Design review: a nanobody against a DUF1841 domain-containing protein

The target is a DUF1841 domain-containing protein from Myxococcota; the sequence shown may be only one domain of it. The binder is a nanobody. Residues are numbered sequentially along each chain as shown, not by an antibody scheme.

Target sequence: MTIKDYDVANPPSPEDWLAMDEGARIEAVREAHERTRSPTGQNAIAHATIHVIVESRLAEGHTAVVSAYDRFRAAGIDRHTTIHALASVVTRHIMAVLEQQAAFDQDAADRDFETLDPAAFRRKR

Starting binder sequence: QVKLEESGGGLVQAGGSLRLSCAASGSTSSILVMGWFRQAPGKEREFVADIRWADNETYYADSVKGRFTIYRDNYKNTVYLQMNSLKPEDTAVYYCNALRLLKLRDYWGQGTQVTVSS

This is the structural model for those sequences.
């Protein structure tokens, strides 16, 4: 299954997303950021990879991530901002692994998803 | 899935050297970091060394700095741990570890015994 025009506002179904090869997911998100001129910083592949992690966790039904997503959406936060807020948690925990020479702590990441505050993010309608 | 296969453990006298290898196979895309942890009997598993896939930066526990060197094969998903000036306190089961970024999951090998005799 190939996703030609990934759109963060209108994602593919969980089934279609999860049937996609992982490399293809990264390339689809990278192309979407390029198409919309979205800022990705110094490493477009790394940025796209974090985005894919969040989308894949949502498609898989990961409880803490889905709960945070629903909380943000219920608070009126647009999907793009919601995905990037969830991505900020992922980034923090990846950096902790790198800085602390520790295995990835799934429970700590889940706690941070559960406490992520929609009020800290700008609202746009 | 990622499978990690360690080799190179064994018995060595204090002051000696060993080289551990760990080969990753299976779904090895998006490896963020690979490295080694060790566990001595009755103790908690502890970090030894790792190497970052993106830039090949290496990090070591203080107890092994200057004695151990971690490096990778640029053409394979394989890491090596060169262990020099071995001490009896280095005796442990050494576990290979890899973190895949896309899965946010650590994968562990079965472990290889290193025994350093006085």
């Amino acid at each position: 299954m190939t996703i030609k025009d990934y759109d963060v506002a209108n994602p593919p179904s969980p089934e279609d997303w999860l049937a996609m090869d992982e490399g293809a997911r990264i390339e689809a998100v990278r192309e979407a950021h390029e198409r919309t001129r979205s800022p990705t910083g110094q490493n477009a592949i790394a940025h796209a990879t974090i985005h894919v992690i969040v989308e894949s966790r949502l498609a898989e039904g990961h409880t803490a991530v889905v709960s945070a997503y629903d909380r943000f959406r219920a608070a009126g936060i647009d999907r793009h901002t919601t995905i990037h807020a969830l991505a900020s948690v992922v980034t923090r925990h990846i950096m902790a692994v790198l800085e602390q020479q520790a295995a990835f702590d799934q429970d700590a990441a889940d706690r941070d998803f559960e406490t992520l505050d929609p009020a800290a993010f700008r609202r746009k309608r | 899935q990622v499978k990690l296969e360690e080799s190179g453990g064994g018995l060595v006298q204090a002051g000696g050297s060993l080289r551990l290898s760990c080969a990753a196979s299976g779904s090895t895309s998006s490896i963020l970091v690979m490295g080694w942890f060790r566990q001595a009997p009755g103790k908690e598993r502890e970090f030894v060394a790792d190497i970052r896939w993106a830039d090949n930066e290496t990090y070591y526990a203080d107890s092994v700095k200057g004695r151990f060197t971690i490096y990778r094969d640029n053409y394979k998903n394989t890491v090596y741990l060169q262990m020099n000036s071995l001490k009896p306190e280095d005796t442990a089961v050494y576990y290979c570890n890899a973190l895949r970024l896309l899965k946010l999951r650590d994968y562990w090998g079965q472990g290889t015994q290193v025994t350093v005799s006085s």

Both the structures and the binding outcomes below are computed from modeled complexes of target and binder; none of them is measured.

1. For binding to the target, L99→F is predicted to be beneficial. Position 99 is in CDR3. L99 rests against target V97, on a helix, and target F104, in the loop that follows it. F99 keeps both neighbors. The likely gain is size and aromaticity: a phenyl ring offers these two nonpolar residues a larger nonpolar surface than leucine does. F99 joins the running best.

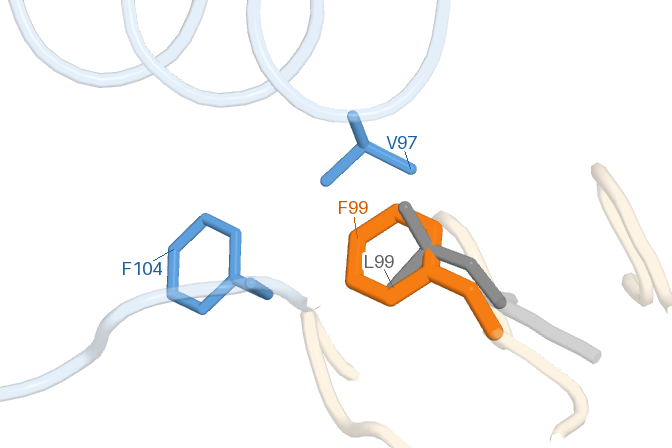
Close-up of L99→F with target residues V97 and F104; the old side chain is gray, the new one orange and the target's residues blue. Each close-up shows one of several predicted models, with close polar atoms joined by dashes; the text follows the consensus of the predictions, so the two can differ.

2. Relative to the running best, V33→Y together with L101→W makes the binder a much poorer predicted binder of the target. V33, in CDR1, only grazes target V97. L101, in CDR3, sits among target T49, I53 and I94, on two helices. The model gives no trustworthy placement for either new side chain. Both are much bulkier than what they replace, so crowding is a plausible cause, but the pair cannot be separated. Neither change is kept.

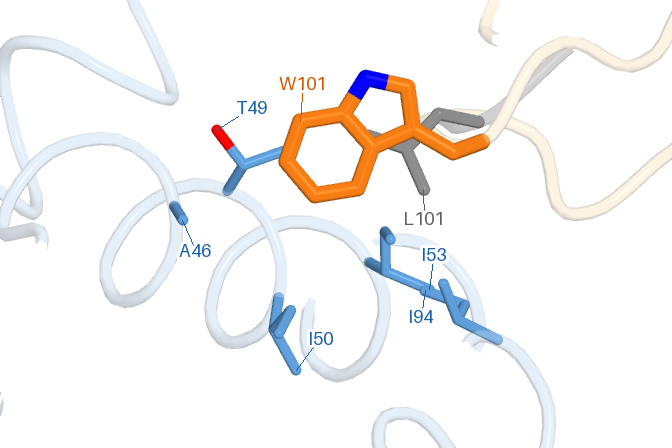
Close-up of L101→W with target residues A46, T49, I50, I53 and I94.

3. Changes: F99→R and D106→N, both in CDR3. Predicted effect on the binder's hold on the target: far looser. F99 lies against target V97 and F104. D106 touches target A103 and F104, and its side chain hydrogen-bonds to the backbone of F104. No reliable pose emerges for R99 or N106. A charged arginine is a poor match for the nonpolar pair that F99 meets, which may be part of the trouble. The running best keeps F99 and D106.

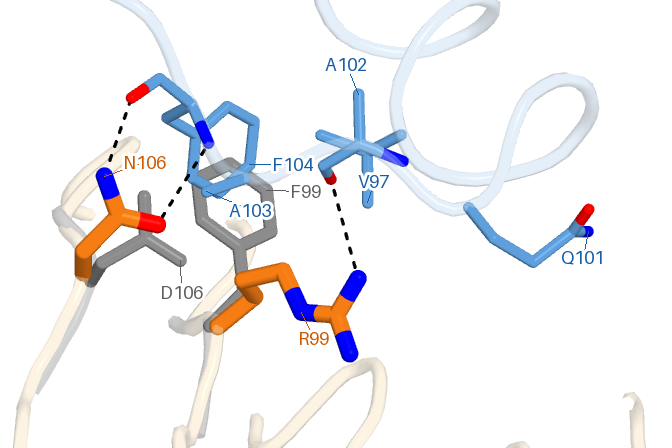
Close-up of F99→R and D106→N with target residues V97, Q101, A102, A103 and F104.

4. The L102→M, D106→N mutant is predicted to engage the target more strongly than the running best does. L102, in CDR3, contacts target E22 and I26; M102 keeps both and adds V52 on a neighboring helix. N106 retains the side-chain hydrogen bond to the backbone of F104 and the contact with F104 itself, but gives up A103. Asparagine removes a negative charge while staying polar, which may help beside a loop where acidic D105 follows F104. The two changes share the credit, and both carry forward.

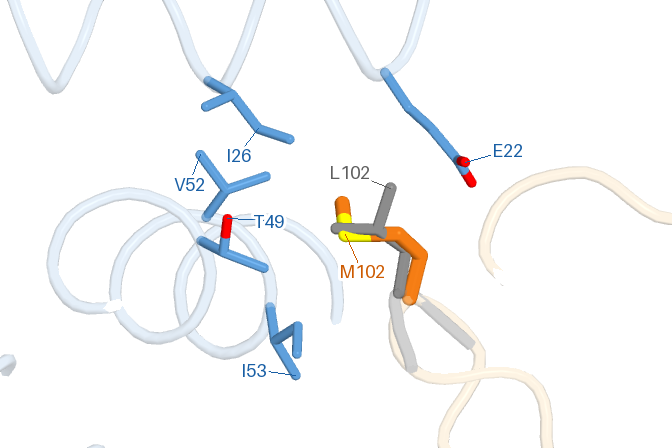
Close-up of L102→M with target residues E22, I26, T49, V52 and I53.

5. With M102→L and N106→S introduced, the predicted affinity of the binder for the target rises. L102 returns to target E22 and I26, without V52, and its backbone now hydrogen-bonds to R57. S106 still touches F104 but loses the hydrogen bond to that residue's backbone. Elsewhere, binder R100 drops its salt bridge with E22, L104 leaves R57, and K103 comes near the like-charged R57. The contacts alone do not explain the gain. One comparison is clean, though: against the earlier design with F99, L102 and D106, the only net difference is D106→S, so serine is favored over aspartate here. Both changes enter the running best.

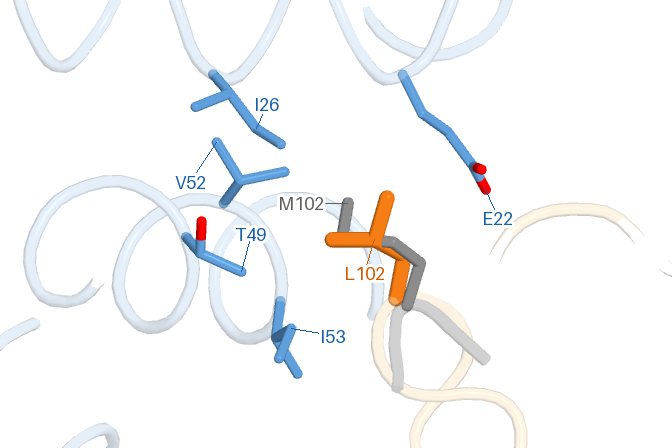
Close-up of M102→L with target residues E22, I26, T49, V52 and I53.

6. For binding to the target, A54→K together with S106→D is predicted to be harmful. Position 54, in CDR2, has no steady contact with the target before or after. D106 regains A103 and the side-chain hydrogen bond to the backbone of F104. R100 recovers its salt bridge with E22 and L104 its contact with R57, while L102 loses its backbone hydrogen bond to R57. So the mutant does worse despite a richer set of contacts at 106. The returning negative charge near D105 may be the cost, though the part played by K54 is unknown. A54 and S106 stay.

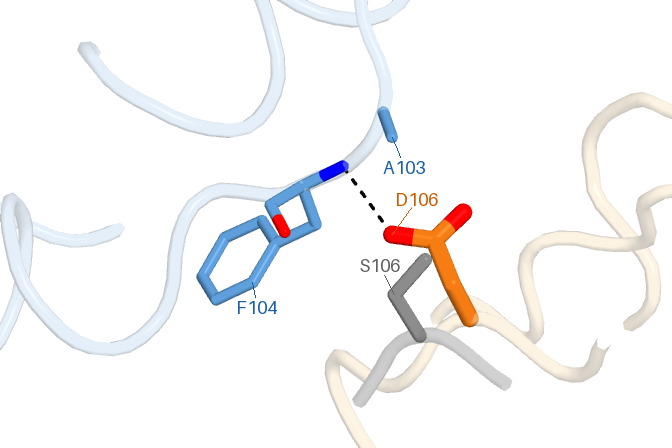
Close-up of S106→D with target residues A103 and F104.

7. Relative to the running best, L104→W makes the binder a better predicted binder of the target. L104, in CDR3, packs among target I53, V90, I94 and F104. W104 holds all four and adds R57 and H93. Binder V33 also settles against V97. In exchange, L101 loses T49 and K103 loses a salt bridge with E60, while moving out of R57's neighborhood. The likely advantage is size: the broad indole reaches across more of the surface between the helices. W104 is carried forward.

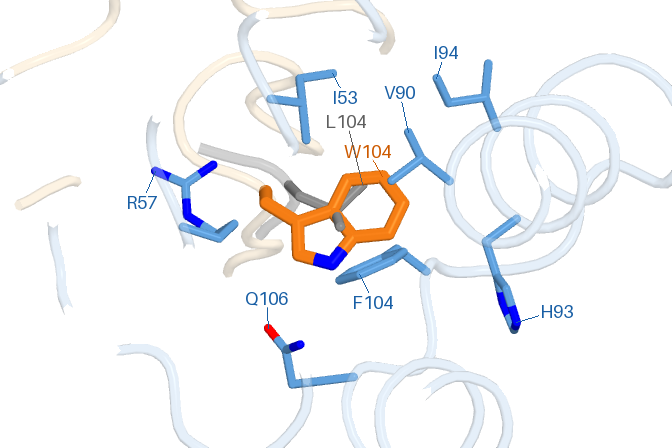
Close-up of L104→W with target residues I53, R57, V90, H93, I94, F104 and Q106.

8. Changes: L101→G and S106→R. Predicted effect on the binder's hold on the target: far looser. L101 packs on target I53 and I94; G101 has no side chain and only brushes I53. S106 contacts F104 and hydrogen-bonds to its backbone, whereas R106 hydrogen-bonds to the backbone of A102 instead. The surroundings shift too: L32 moves from L98 to I94, V33 from V97 to L98, and F37 lets go of A103. Losing leucine's nonpolar bulk probably hurts, but the mutant does not show how much is due to R106. Neither change is kept.

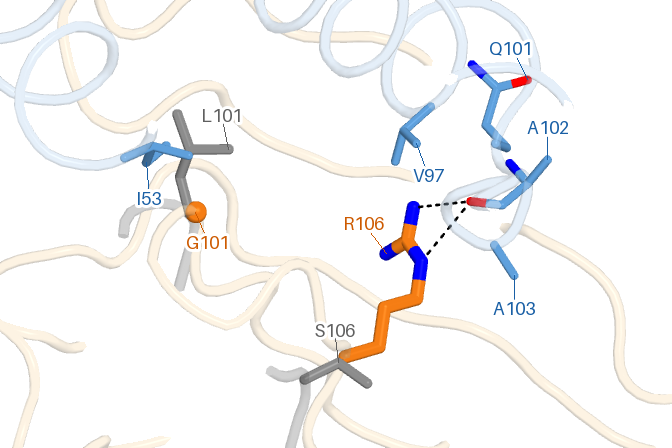
Close-up of S106→R and L101→G, the old binder laid onto the new pose, with target residues I53, V97, Q101, A102 and A103.

9. The W104→V mutant is predicted to engage the target far less strongly than the running best does. W104 spans I53, R57, V90, H93, I94 and F104; V104 reaches only I53 and F104. New contacts from F99 to I94 and from L101 to T49 do not make up for this. L102 also loses its backbone hydrogen bond to R57, and S106 its packing on F104. Valine is nonpolar but probably too small to fill the space. As this is a single change, the loss belongs to position 104, and W104 remains.

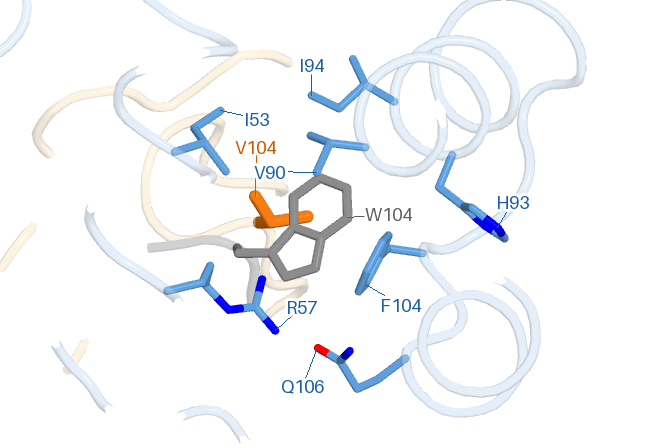
Close-up of W104→V with target residues I53, R57, V90, H93, I94, F104 and Q106.

10. With L32→E and N97→I introduced, the predicted affinity of the binder for the target falls sharply. L32, in CDR1, packs on target L98; E32 has no steady partner. N97, at the start of CDR3, has only a glancing contact with A103, and I97 has none. V33 also comes away from V97. A negative charge suits nonpolar L98 poorly, which may explain much of the drop, although N97→I is not tested apart from it. L32 and N97 stay.

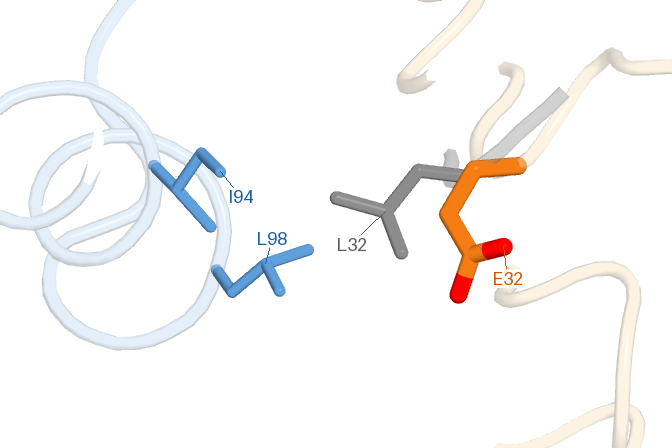
Close-up of L32→E with target residues I94 and L98.

11. For binding to the target, V33→Y together with S106→F is predicted to be very harmful. In the running best, V33 packs on V97, and S106 touches F104 and hydrogen-bonds to its backbone. The model cannot place Y33 or F106 dependably. Two small side chains become large aromatic ones, so crowding is again a reasonable suspicion, with no way to say which matters more. The running best is unchanged.

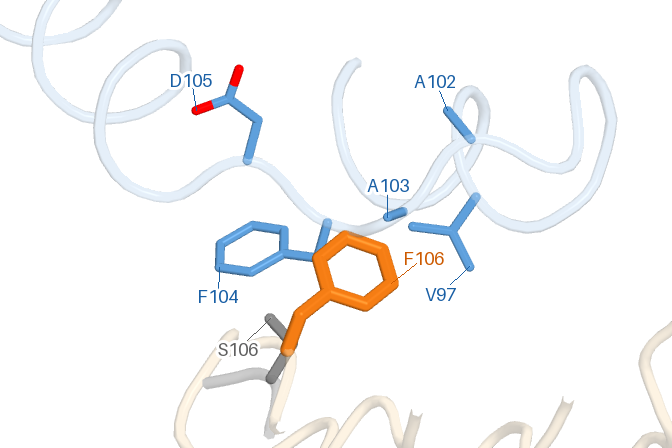
Close-up of S106→F, the mutant laid onto the earlier design's pose, with target residues V97, A102, A103, F104 and D105.

12. Relative to the running best, R105→G makes the binder a poorer predicted binder of the target. Position 105, in CDR3, makes only light contact with F104, as arginine or as glycine, and L101 even picks up T49. The contacts therefore do not explain the loss. R105 is retained.

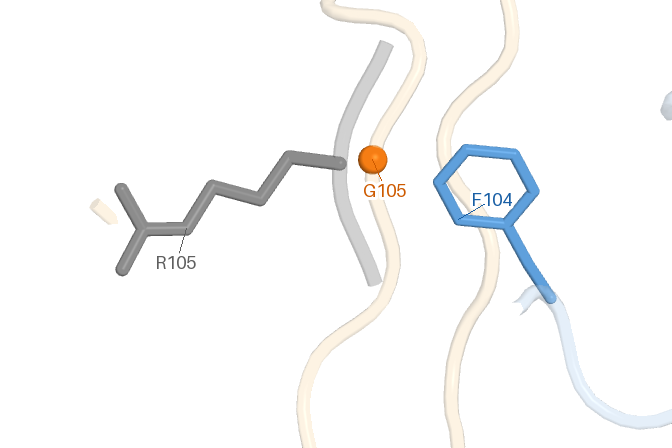
Close-up of R105→G with target residue F104.

13. Changes: S29→T in CDR1 and D50→T at the edge of CDR2. Predicted effect on the binder's hold on the target: neither tighter nor looser. T29 stays at the fringe of E22, as S29 does. D50 scarcely meets Q101, while T50 hydrogen-bonds to it. Meanwhile R52 loses its hydrogen bond to the backbone of L98. One polar contact gained and another lost may roughly cancel. Neither change is carried forward.

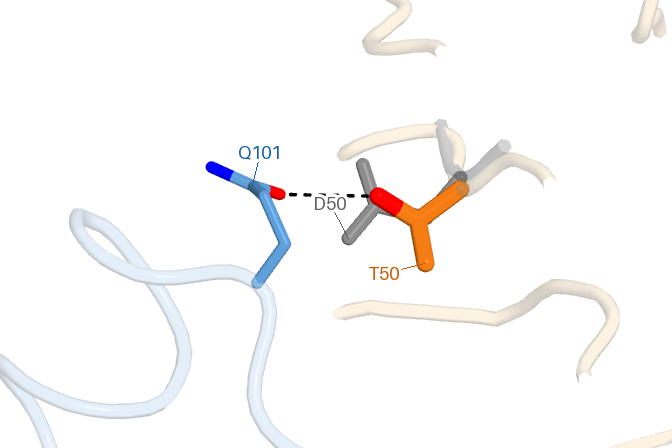
Close-up of D50→T with target residue Q101.

14. The S106→G mutant is predicted to engage the target about as strongly as the running best does. S106 packs on F104 and hydrogen-bonds to its backbone; G106, with no side chain, barely meets F104. Losing both contacts at no clear cost suggests that serine's small polar group contributes little here. S106 stays in the running best.

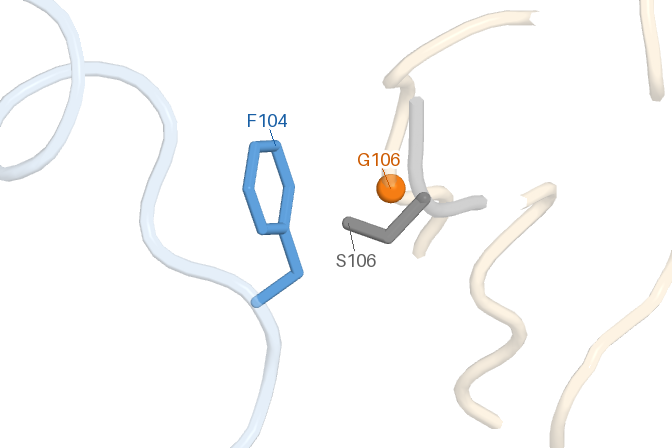
Close-up of S106→G with target residue F104.

15. With S29→D introduced, the predicted affinity of the binder for the target holds steady. S29 sits at the margin of E22, and D29 brings a second negative charge near it. Repulsion might be expected, but any such penalty appears small, perhaps because the contact is so peripheral. S29 is kept.

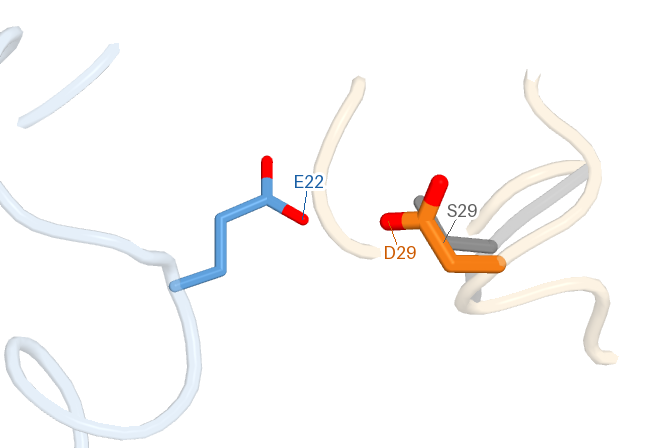
Close-up of S29→D with target residue E22.

The overall best is the mutant from paragraph 7. It differs from the starting binder by L99→F, L104→W and D106→S, and is predicted to bind far better.

Final binder sequence: QVKLEESGGGLVQAGGSLRLSCAASGSTSSILVMGWFRQAPGKEREFVADIRWADNETYYADSVKGRFTIYRDNYKNTVYLQMNSLKPEDTAVYYCNAFRLLKWRSYWGQGTQVTVSS

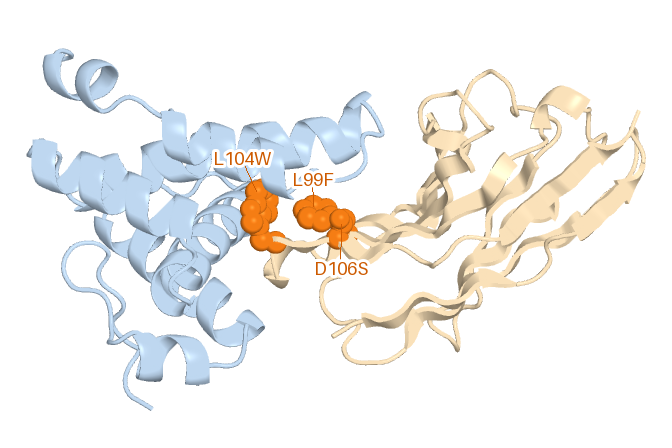
The whole final complex, target pale blue and binder pale orange, with the side chains that differ from the start as orange spheres.

What this target wants from a binder, as far as the predictions favor it, is a mostly nonpolar CDR3 set against its helices and the loop from Q101 to F104. Position 104 matters most clearly: tryptophan is favored over leucine, and valine is much worse. Position 99 favors phenylalanine over leucine; arginine fails there, though alongside D106→N. Position 101 is best left as leucine, since tryptophan and glycine both appear in failed mutants, each with a partner change. At 102, leucine and methionine both occur in improved mutants, so the choice is open.

Position 106 favors a small, uncharged residue. Serine beats aspartate, and glycine matches serine; arginine and phenylalanine appear only in failed pairs. In CDR1, keep nonpolar L32 against L98 and compact V33 against V97: L32→E and V33→Y fail, but never alone. Keep R105 as well, though its role is unclear. K103 forms a salt bridge with E22 and is untested, so it is sensible to preserve it. Positions 29 and 50 look tolerant and offer little gain. Above all, avoid shrinking the side chain at 104, and be wary of placing charge against the nonpolar patches around V97, L98 and F104.